# Side-chain edits in a minibinder against a KaiB domain-containing protein

The target is a KaiB domain-containing protein, and the sequence used here may represent a single domain of it. The binding site centers on a loop rich in proline and leucine, together with neighboring helical surfaces.

Target sequence: MKVSVVYREESDHARAVIDFVRDYQRQTGRELETIDPDSPEGAQFCRTYDIVEYPSIVAASNEGVLQNLWRGLPLPLINELSYYDHDE

Starting minibinder, 92 residues: SGEERRMLERLRRLLEAVERAESTGDVEEVRAAAEEFREELSEEQIELLVEAARDPQKRDYIRRMLKFIIEHGGDAESRAEQLLDMVERLSQ

Folding the sequences together gives this model.
């Protein structure tokens, strides 16, 4: 299971995401992957999971199957994300 | 434990108030339920929570997070910390 955050660095929401990712790492010891929706790879990711709003957080299985999607602000509780975020 | 039951009952009352606000548009029940958390939340944080409950998108966020805290929040101390975290995120 992999948890990824999609956001734009040049946005009003970027500070909240940056602080959240840091807090997540501090509390869980795990890194959240961040994705730039304006990159070619990020644009494809957004098409795959129908991401139309930022920030968004995606939990997907190792096979790429969507498990949960959190759209927009406010960001969810770290404990909720860590519930999904495991190596299997 | 008695502490855990009391925390869960307060959280359930808050959740029910939030759900009623969805259908009635009235947040005074949310305020009454939030006031039960004066030891965990500041007066400003209680007011932030009540104001957020007026907004349909933030109200839905509050409802979803409260359900998670009730169902998976652990002991009373952990649930209180998660409630505080939720309220702090409403200002972001």
């Amino acid at each position: 299971m992999k948890v990824s955050v999609v956001y734009r660095e040049e946005s009003d929401h970027a500070r909240a995401v940056i602080d959240f990712v840091r807090d997540y790492q501090r509390q869980t010891g795990r890194e959240l992957e961040t994705i730039d929706p304006d990159s070619p790879e990020g644009a494809q990711f957004c098409r795959t999971y129908d991401i139309v709003e930022y920030p968004s957080i995606v939990a997907a299985s190792n096979e790429g199957v969507l498990q949960n999607l959190w759209r927009g602000l406010p960001l969810p509780l770290i404990n909720e994300l860590s519930y999904y975020d495991h190596d299997e | 434990s008695g502490e855990e039951r009391r925390m869960l009952e307060r959280l359930r009352r808050l959740l029910e108030a939030v759900e009623r606000a969805e259908s009635t548009g009235d947040v005074e029940e949310v305020r009454a339920a939030a006031e039960e958390f004066r030891e965990e939340l500041s007066e400003e944080q209680i007011e932030l929570l009540v104001e957020a409950a007026r907004d349909p998108q933030k109200r839905d966020y509050i409802r979803r997070m409260l359900k998670f805290i009730i169902e998976h929040g652990g002991d009373a101390e952990s649930r209180a910390e998660q409630l505080l975290d939720m309220v702090e995120r409403l200002s972001q």

The binder approaches this site with helices 4 and 5. From helix 4, Tyr61 meets target Pro74 and Leu75, Met65 and Ile69 rest on target Leu77, Phe68 lies against target Asn79 and Glu80, and His72 meets target Tyr83. From helix 5, Gln82, Asp85 and Arg89 contact target Asn79, Leu77 and Phe20, respectively.

Each round makes one edit to the incumbent, the best design so far, and compares the two. All structures and outcomes described here are computational predictions and have not been checked by experiment.

## Round 1: Val87→Ile

Isoleucine adds one carbon to binder Val87, a helix 5 residue with no consistent target contact. The modelled interaction gets weaker, and the variant cannot be placed reliably on the target. The contacts do not explain the loss, and valine stays.

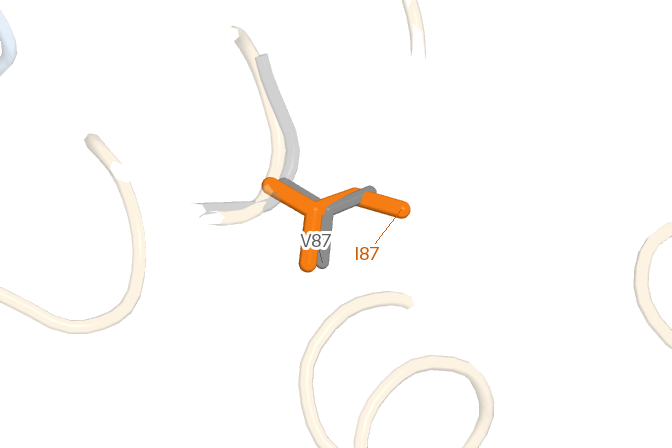
Val87→Ile overlaid on the earlier design's pose, with the old side chain gray and the new one orange; target residues, blue in close-ups, are too distant to appear here. These views use one predicted model apiece and draw its polar contacts as dashes; some don't hold up in repeat predictions, and the text doesn't count them.

## Round 2: Asp60→Glu

Binder Asp60 in helix 4, which also lacks a lasting target contact, is lengthened to glutamate. The result is a weaker modelled interaction, so the edit is dropped. No dependable binding geometry emerges, and with the charge unchanged, the cause is unclear.

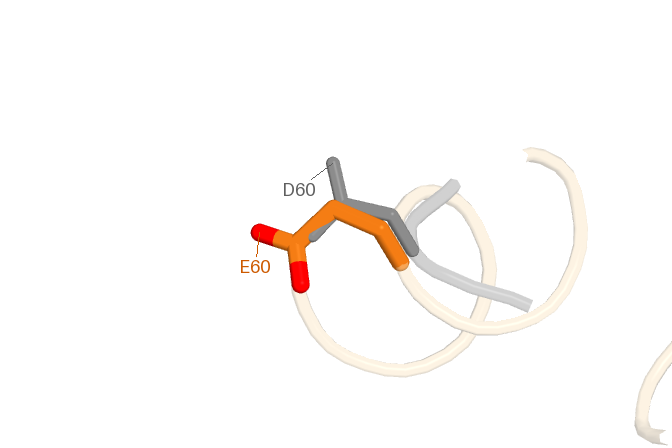
Asp60→Glu, with no target residue near enough to draw.

## Round 3: Phe68→Leu

Leucine replaces the helix 4 ring that lies against target Asn79 and Glu80. This weakens the modelled interaction, and Phe68 is retained. The variant's position on the target is uncertain. A broad, flat ring may cover this helical surface better than a smaller, branched side chain.

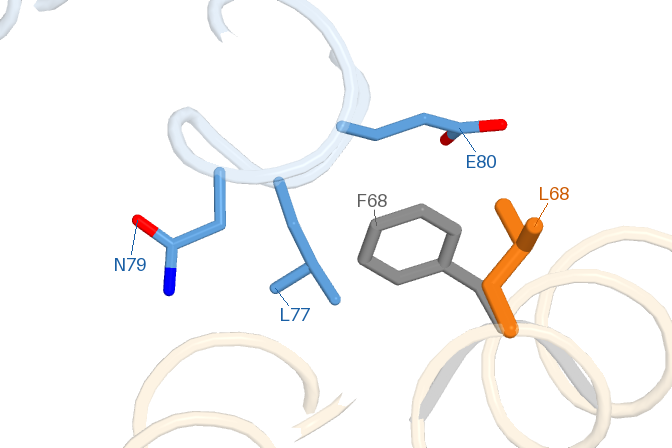
Phe68→Leu overlaid on the earlier design's pose, with target Leu77, Asn79 and Glu80.

## Round 4: Arg89→Ile

Binder Arg89, which reaches from helix 5 to target Phe20, becomes isoleucine. The modelled interaction is weaker than the incumbent's, and arginine stays. No well-defined complex is predicted. Although Phe20 is hydrophobic, isoleucine may lack the reach or the charge that suits this position.

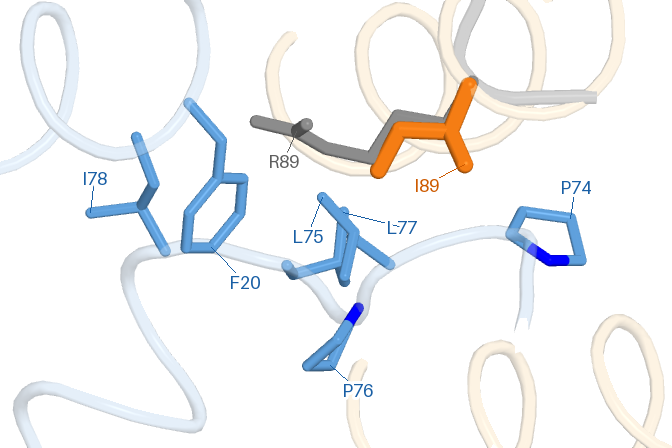
Arg89→Ile overlaid on the earlier design's pose, with target Phe20 and Pro74 through Ile78.

## Round 5: Gln57→Arg

Arginine replaces binder Gln57, a helix 4 residue that makes no persistent contact with the target. The modelled interaction gets stronger, and the variant becomes the incumbent. Arg57 forms a salt bridge with target Glu53 and a hydrogen bond to the backbone of target Arg71. Its length and positive charge probably let it engage polar partners that glutamine leaves unused.

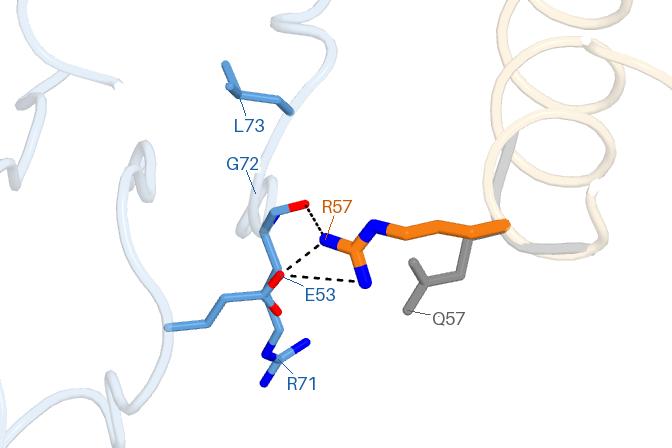
Gln57→Arg with target Glu53, Arg71, Gly72 and Leu73.

## Round 6: Asp85→Glu

Binder Asp85 in helix 5 rests against target Leu77, and glutamate extends it by one methylene. The modelled interaction becomes much stronger, so the edit is carried forward with Arg57.

Glu85 keeps the Leu77 contact and adds a hydrogen bond to the backbone of target Ile78, while binder Gln82 also comes to lie against Leu77. Ile78 sits at the start of a helix, where backbone NH groups often lack partners and favor a nearby negative charge. The extra length plausibly brings the carboxylate within reach of such a group.

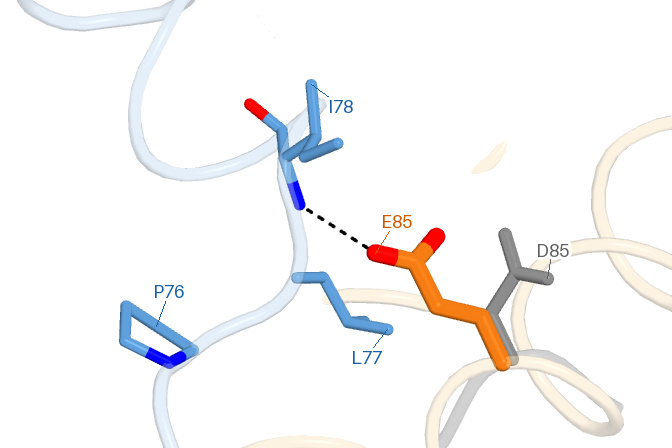
Asp85→Glu with target Pro76, Leu77 and Ile78.

## Round 7: Met86→Phe

Phenylalanine takes the place of binder Met86, which only grazes target Leu77 from helix 5. A much weaker modelled interaction follows, and methionine is kept.

Phe86 reaches target Pro74, but the contacts of helix 4 rearrange. Binder Tyr61 trades its packing and backbone hydrogen bond at target Leu75 for contact with target Trp70 and a bond to the Arg71 backbone. Binder Arg64 gains a hydrogen bond to target Asn68, and binder Met65 leaves target Pro76. The rigid ring appears to push the interface into a less favorable arrangement.

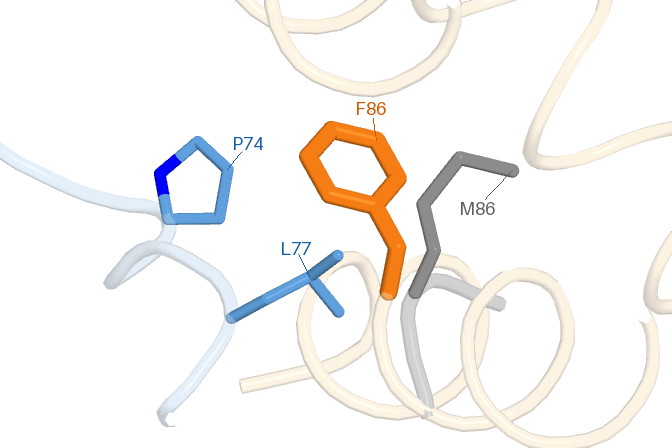
Met86→Phe with target Pro74 and Leu77.

## Round 8: Arg89→Phe

This edit puts an aromatic ring in place of binder Arg89, the neighbor of target Phe20. The modelled interaction weakens sharply, leaving the incumbent in place. The variant has no reliable docked position, which suggests that pairing two rings cannot substitute for a flexible, positively charged side chain here.

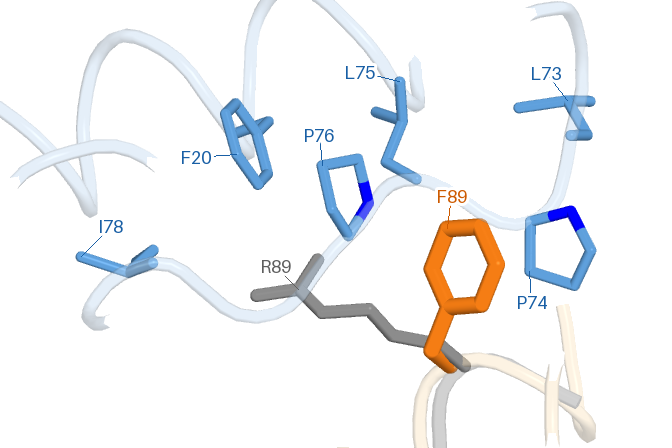
Arg89→Phe overlaid on the earlier design's pose, with target Phe20, Leu73 through Pro76, and Ile78.

## Round 9: Met65→Ser

Binder Met65 in helix 4, which contacts target Pro76 and Leu77 in the incumbent, is shortened to serine. The modelled interaction strengthens, and Ser65 joins Arg57 and Glu85 in the new incumbent.

Serine only brushes target Leu77 and Glu80. Elsewhere, binder Phe68 gains contact with target Tyr83, and binder Gln82 loses its contact with Leu77. Removing bulk may let helix 4 settle more favorably, though the contacts do not establish this.

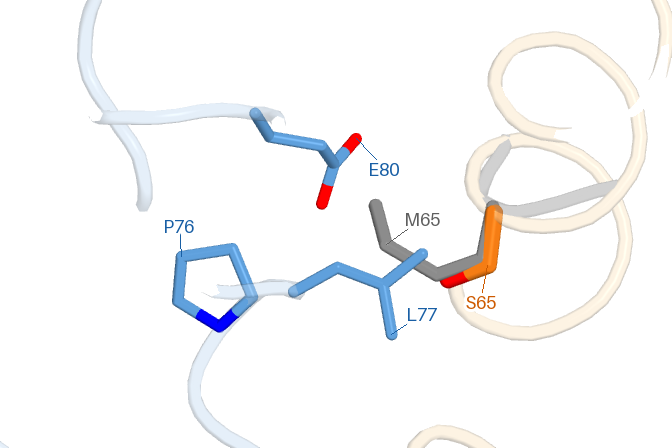
Met65→Ser with target Pro76, Leu77 and Glu80.

## Round 10: Glu85→Phe

Phenylalanine replaces binder Glu85, which lies on target Leu77 and bonds to the Ile78 backbone. The modelled interaction gets far weaker, and glutamate stays. The complex is no longer predicted with confidence, probably in part because the ring cannot accept the backbone hydrogen bond.

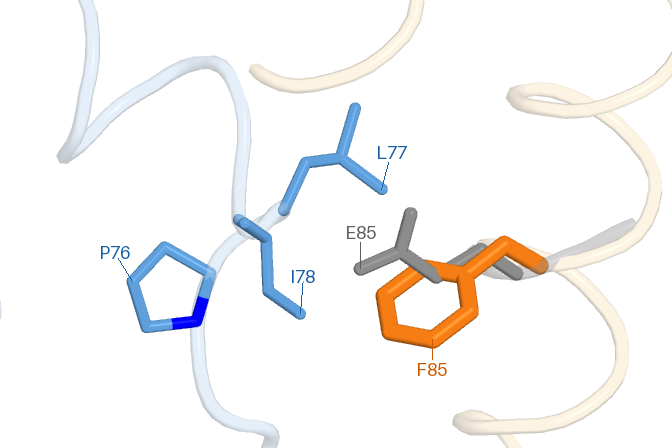
Glu85→Phe with target Pro76, Leu77 and Ile78.

## Round 11: Met86→Tyr

Binder Met86, still in marginal contact with target Leu77, becomes tyrosine. The edit greatly weakens the modelled interaction and is discarded. Tyr86 likewise just skims Leu77, while binder Tyr61 loses its packing against target Leu75. Both aromatic residues tried at position 86 disturb that contact, suggesting little room for a ring.

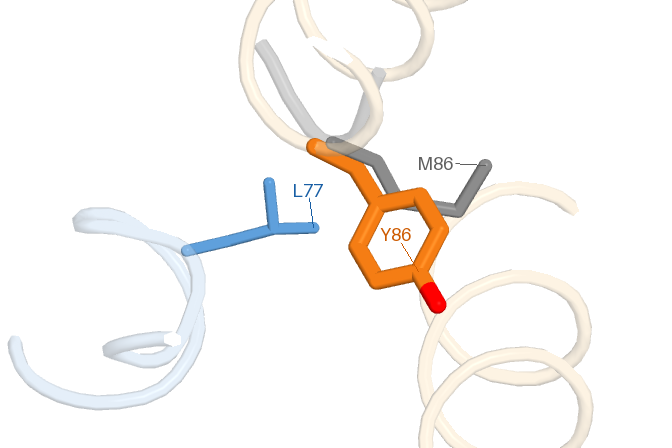
Met86→Tyr with target Leu77.

## Round 12: Tyr61→Leu

Binder Tyr61 in helix 4 covers target Pro74 and Leu75 and hydrogen-bonds to the Leu75 backbone. With leucine in its place, the modelled interaction is much weaker, so tyrosine remains. Leu61 keeps only the Pro74 contact, and the binder's terminal Gln92 no longer rests on target Leu73. Either the lost contacts or a poor fit of the branched side chain could contribute.

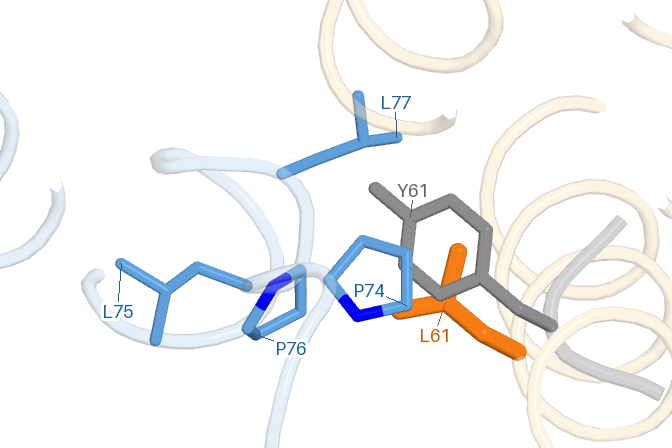
Tyr61→Leu with target Pro74 through Leu77.

## Round 13: Arg89→Lys

Lysine replaces binder Arg89, which now touches target Phe20 and Leu75 and hydrogen-bonds to the Pro76 backbone. The modelled interaction is essentially unchanged, and the incumbent stands. Lys89 lies against all three residues without making the hydrogen bond. A long, positively charged side chain therefore seems to matter more than that particular bond.

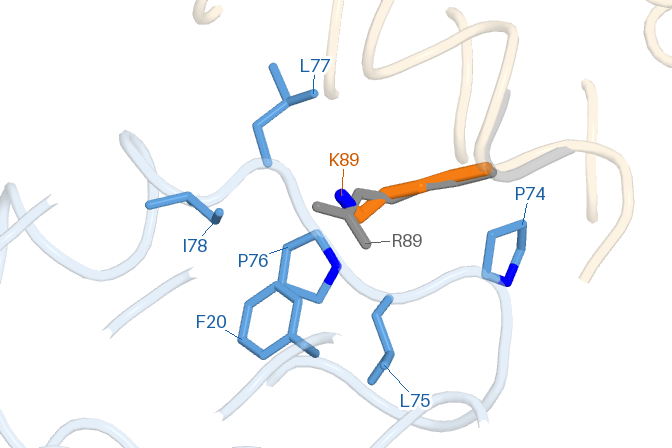
Arg89→Lys with target Phe20 and Pro74 through Ile78.

## Round 14: Tyr61→Ala

Alanine removes the ring and hydroxyl of binder Tyr61, the partner of target Pro74 and Leu75. The modelled interaction stays about the same, and the edit is not adopted.

Ala61 touches only Pro74, but binder Ser65 now sits against target Leu77 and hydrogen-bonds to target Glu80. A very small residue may allow a closer approach that offsets the missing ring. Because alanine and leucine both give up the Leu75 contacts, that loss alone cannot explain the leucine result.

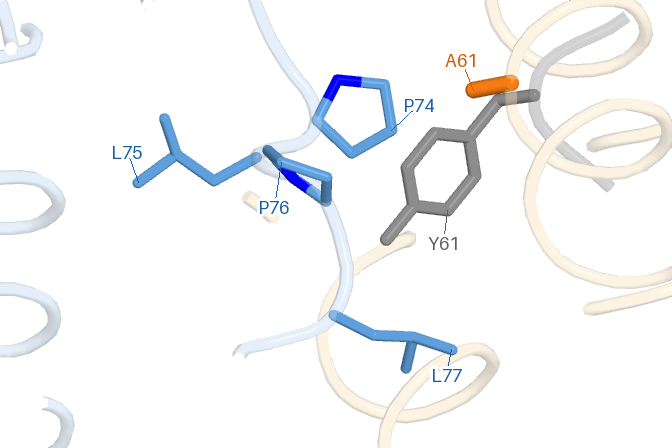
Tyr61→Ala with target Pro74 through Leu77.

## Round 15: Arg89→Ile

Isoleucine is tried again at binder position 89, this time replacing an arginine that contacts target Phe20, Leu75 and the Pro76 backbone. The modelled interaction is far weaker, and arginine is retained. As in round 4, no reliable complex emerges, so the intervening edits do not appear to make a short, uncharged side chain tolerable.

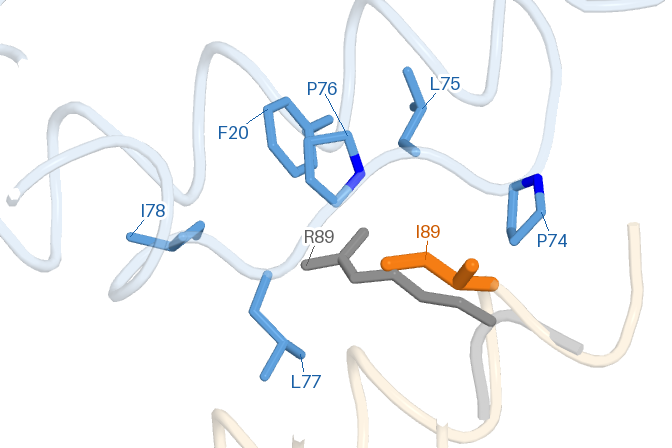
Arg89→Ile superimposed on the earlier design's pose, beside target Phe20 and Pro74 through Ile78.

## Round 16: Tyr61→Trp

Tryptophan enlarges the ring of binder Tyr61, which lies over target Pro74 and Leu75 and bonds to the latter's backbone. The modelled interaction gets weaker, and tyrosine stays.

Trp61 directs both its packing and its backbone hydrogen bond to Pro74. Binder Gln92 loses its contact with target Leu73 and its bond to the Leu75 backbone. Leucine at position 61 also disturbs Gln92, whereas alanine does not, so the cost may partly reflect effects on neighboring contacts.

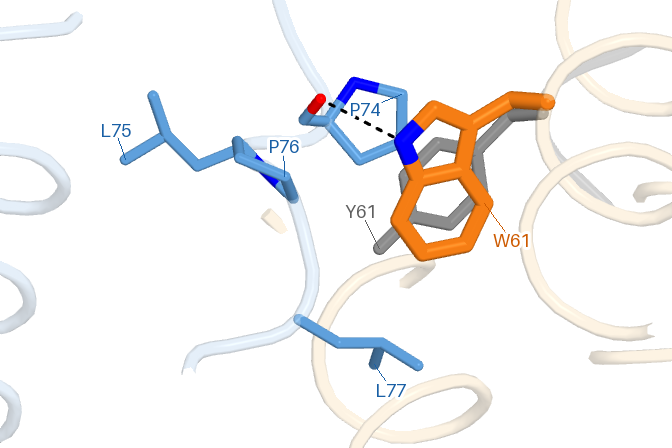
Tyr61→Trp with target Pro74 through Leu77.

## Round 17: Glu85→Met

Methionine, similar in length but uncharged, replaces binder Glu85 at target Leu77 and the Ile78 backbone. The modelled interaction weakens greatly, and the edit is dropped. Met85 preserves the Leu77 packing but loses the hydrogen bond, which points to the carboxylate as the important feature.

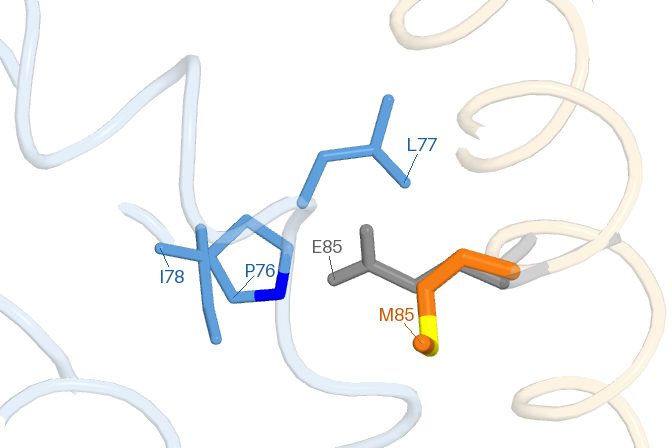
Glu85→Met with target Pro76, Leu77 and Ile78.

## Round 18: Arg89→Glu

Glutamate reverses the charge of binder Arg89, which engages target Phe20, Leu75 and the Pro76 backbone. The outcome is a much weaker modelled interaction, and the incumbent is kept.

Glu89 makes only glancing contact with target Phe20, Pro74 and Leu75. Binder Gln92 also loses its Leu73 contact and its bond to the Leu75 backbone. A carboxylate is probably a poor match for the backbone carbonyl oxygens of this target loop.

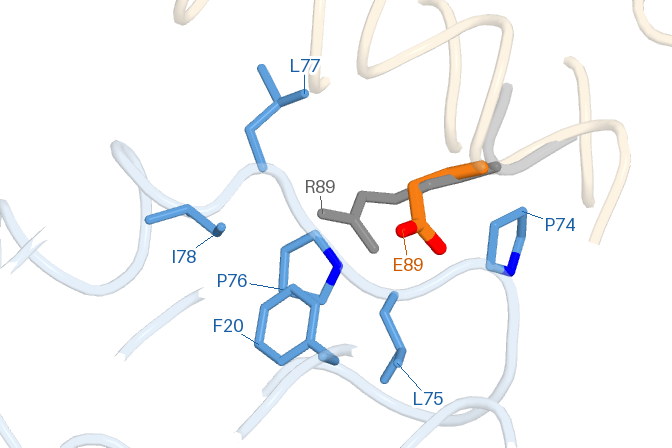
Arg89→Glu with target Phe20 and Pro74 through Ile78.

## Round 19: Glu85→Trp

Binder Glu85, with its contact to target Leu77 and bond to the Ile78 backbone, becomes tryptophan. The modelled interaction gets much weaker, so glutamate remains. Trp85 loses both contacts and lies against target Gln27 instead, while binder Arg89 loses its bond to the target Pro76 backbone. The indole cannot stand in for the carboxylate and is probably too bulky for its place.

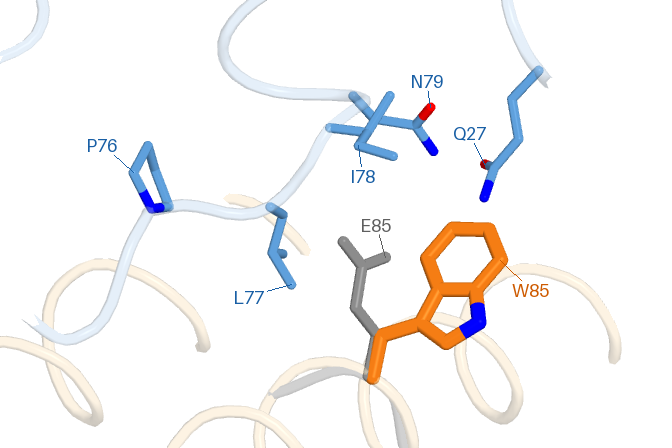
Glu85→Trp with target Gln27 and Pro76 through Asn79.

## Gln57→Arg/Met65→Ser/Asp85→Glu

The best design in the series carries Gln57→Arg/Met65→Ser/Asp85→Glu. Its modelled interaction is much stronger than that of the starting design, and its interface is predicted with confidence.

Final sequence: SGEERRMLERLRRLLEAVERAESTGDVEEVRAAAEEFREELSEEQIELLVEAARDPRKRDYIRRSLKFIIEHGGDAESRAEQLLEMVERLSQ

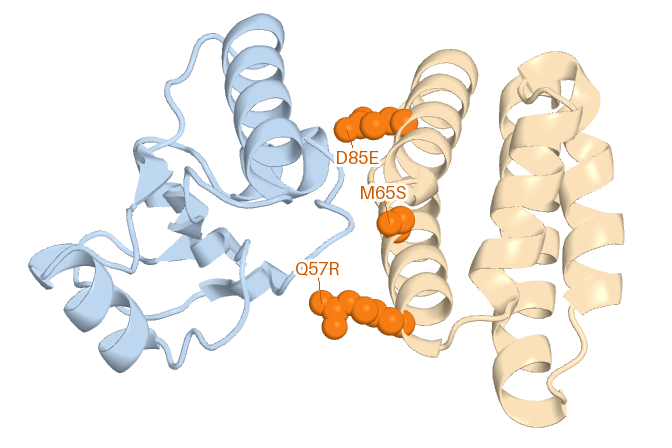
The whole final complex, with the target pale blue, the binder pale orange and the side chains that differ from the start shown as orange spheres.

## What the target wants from a binder

The predictions favor a binder that covers the target loop from Leu73 to Leu77 and hydrogen-bonds to the backbone in and around it. On binder helix 5, they favor glutamate at position 85, where it reaches the backbone of target Ile78. Aspartate and the hydrophobic replacements tried all fare much worse. Position 89 suits a long, positive side chain, arginine or lysine, lying against target Phe20 and Leu75.

On binder helix 4, the predictions favor arginine at 57 opposite target Glu53, a small serine at 65, and phenylalanine at 68 against target Asn79, Glu80 and Tyr83. Tyrosine suits position 61, although alanine does about as well. Binder Ile69, His72, Gln82 and Gln92 complete the interface, but their preferences are untested.

The predictions disfavor aromatic rings at binder positions 85, 86 and 89, isoleucine or a negative charge at 89, leucine or tryptophan at 61, and leucine at 68. They also favor keeping binder Asp60 and Val87, where even conservative edits weaken the modelled interaction despite the absence of consistent target contact.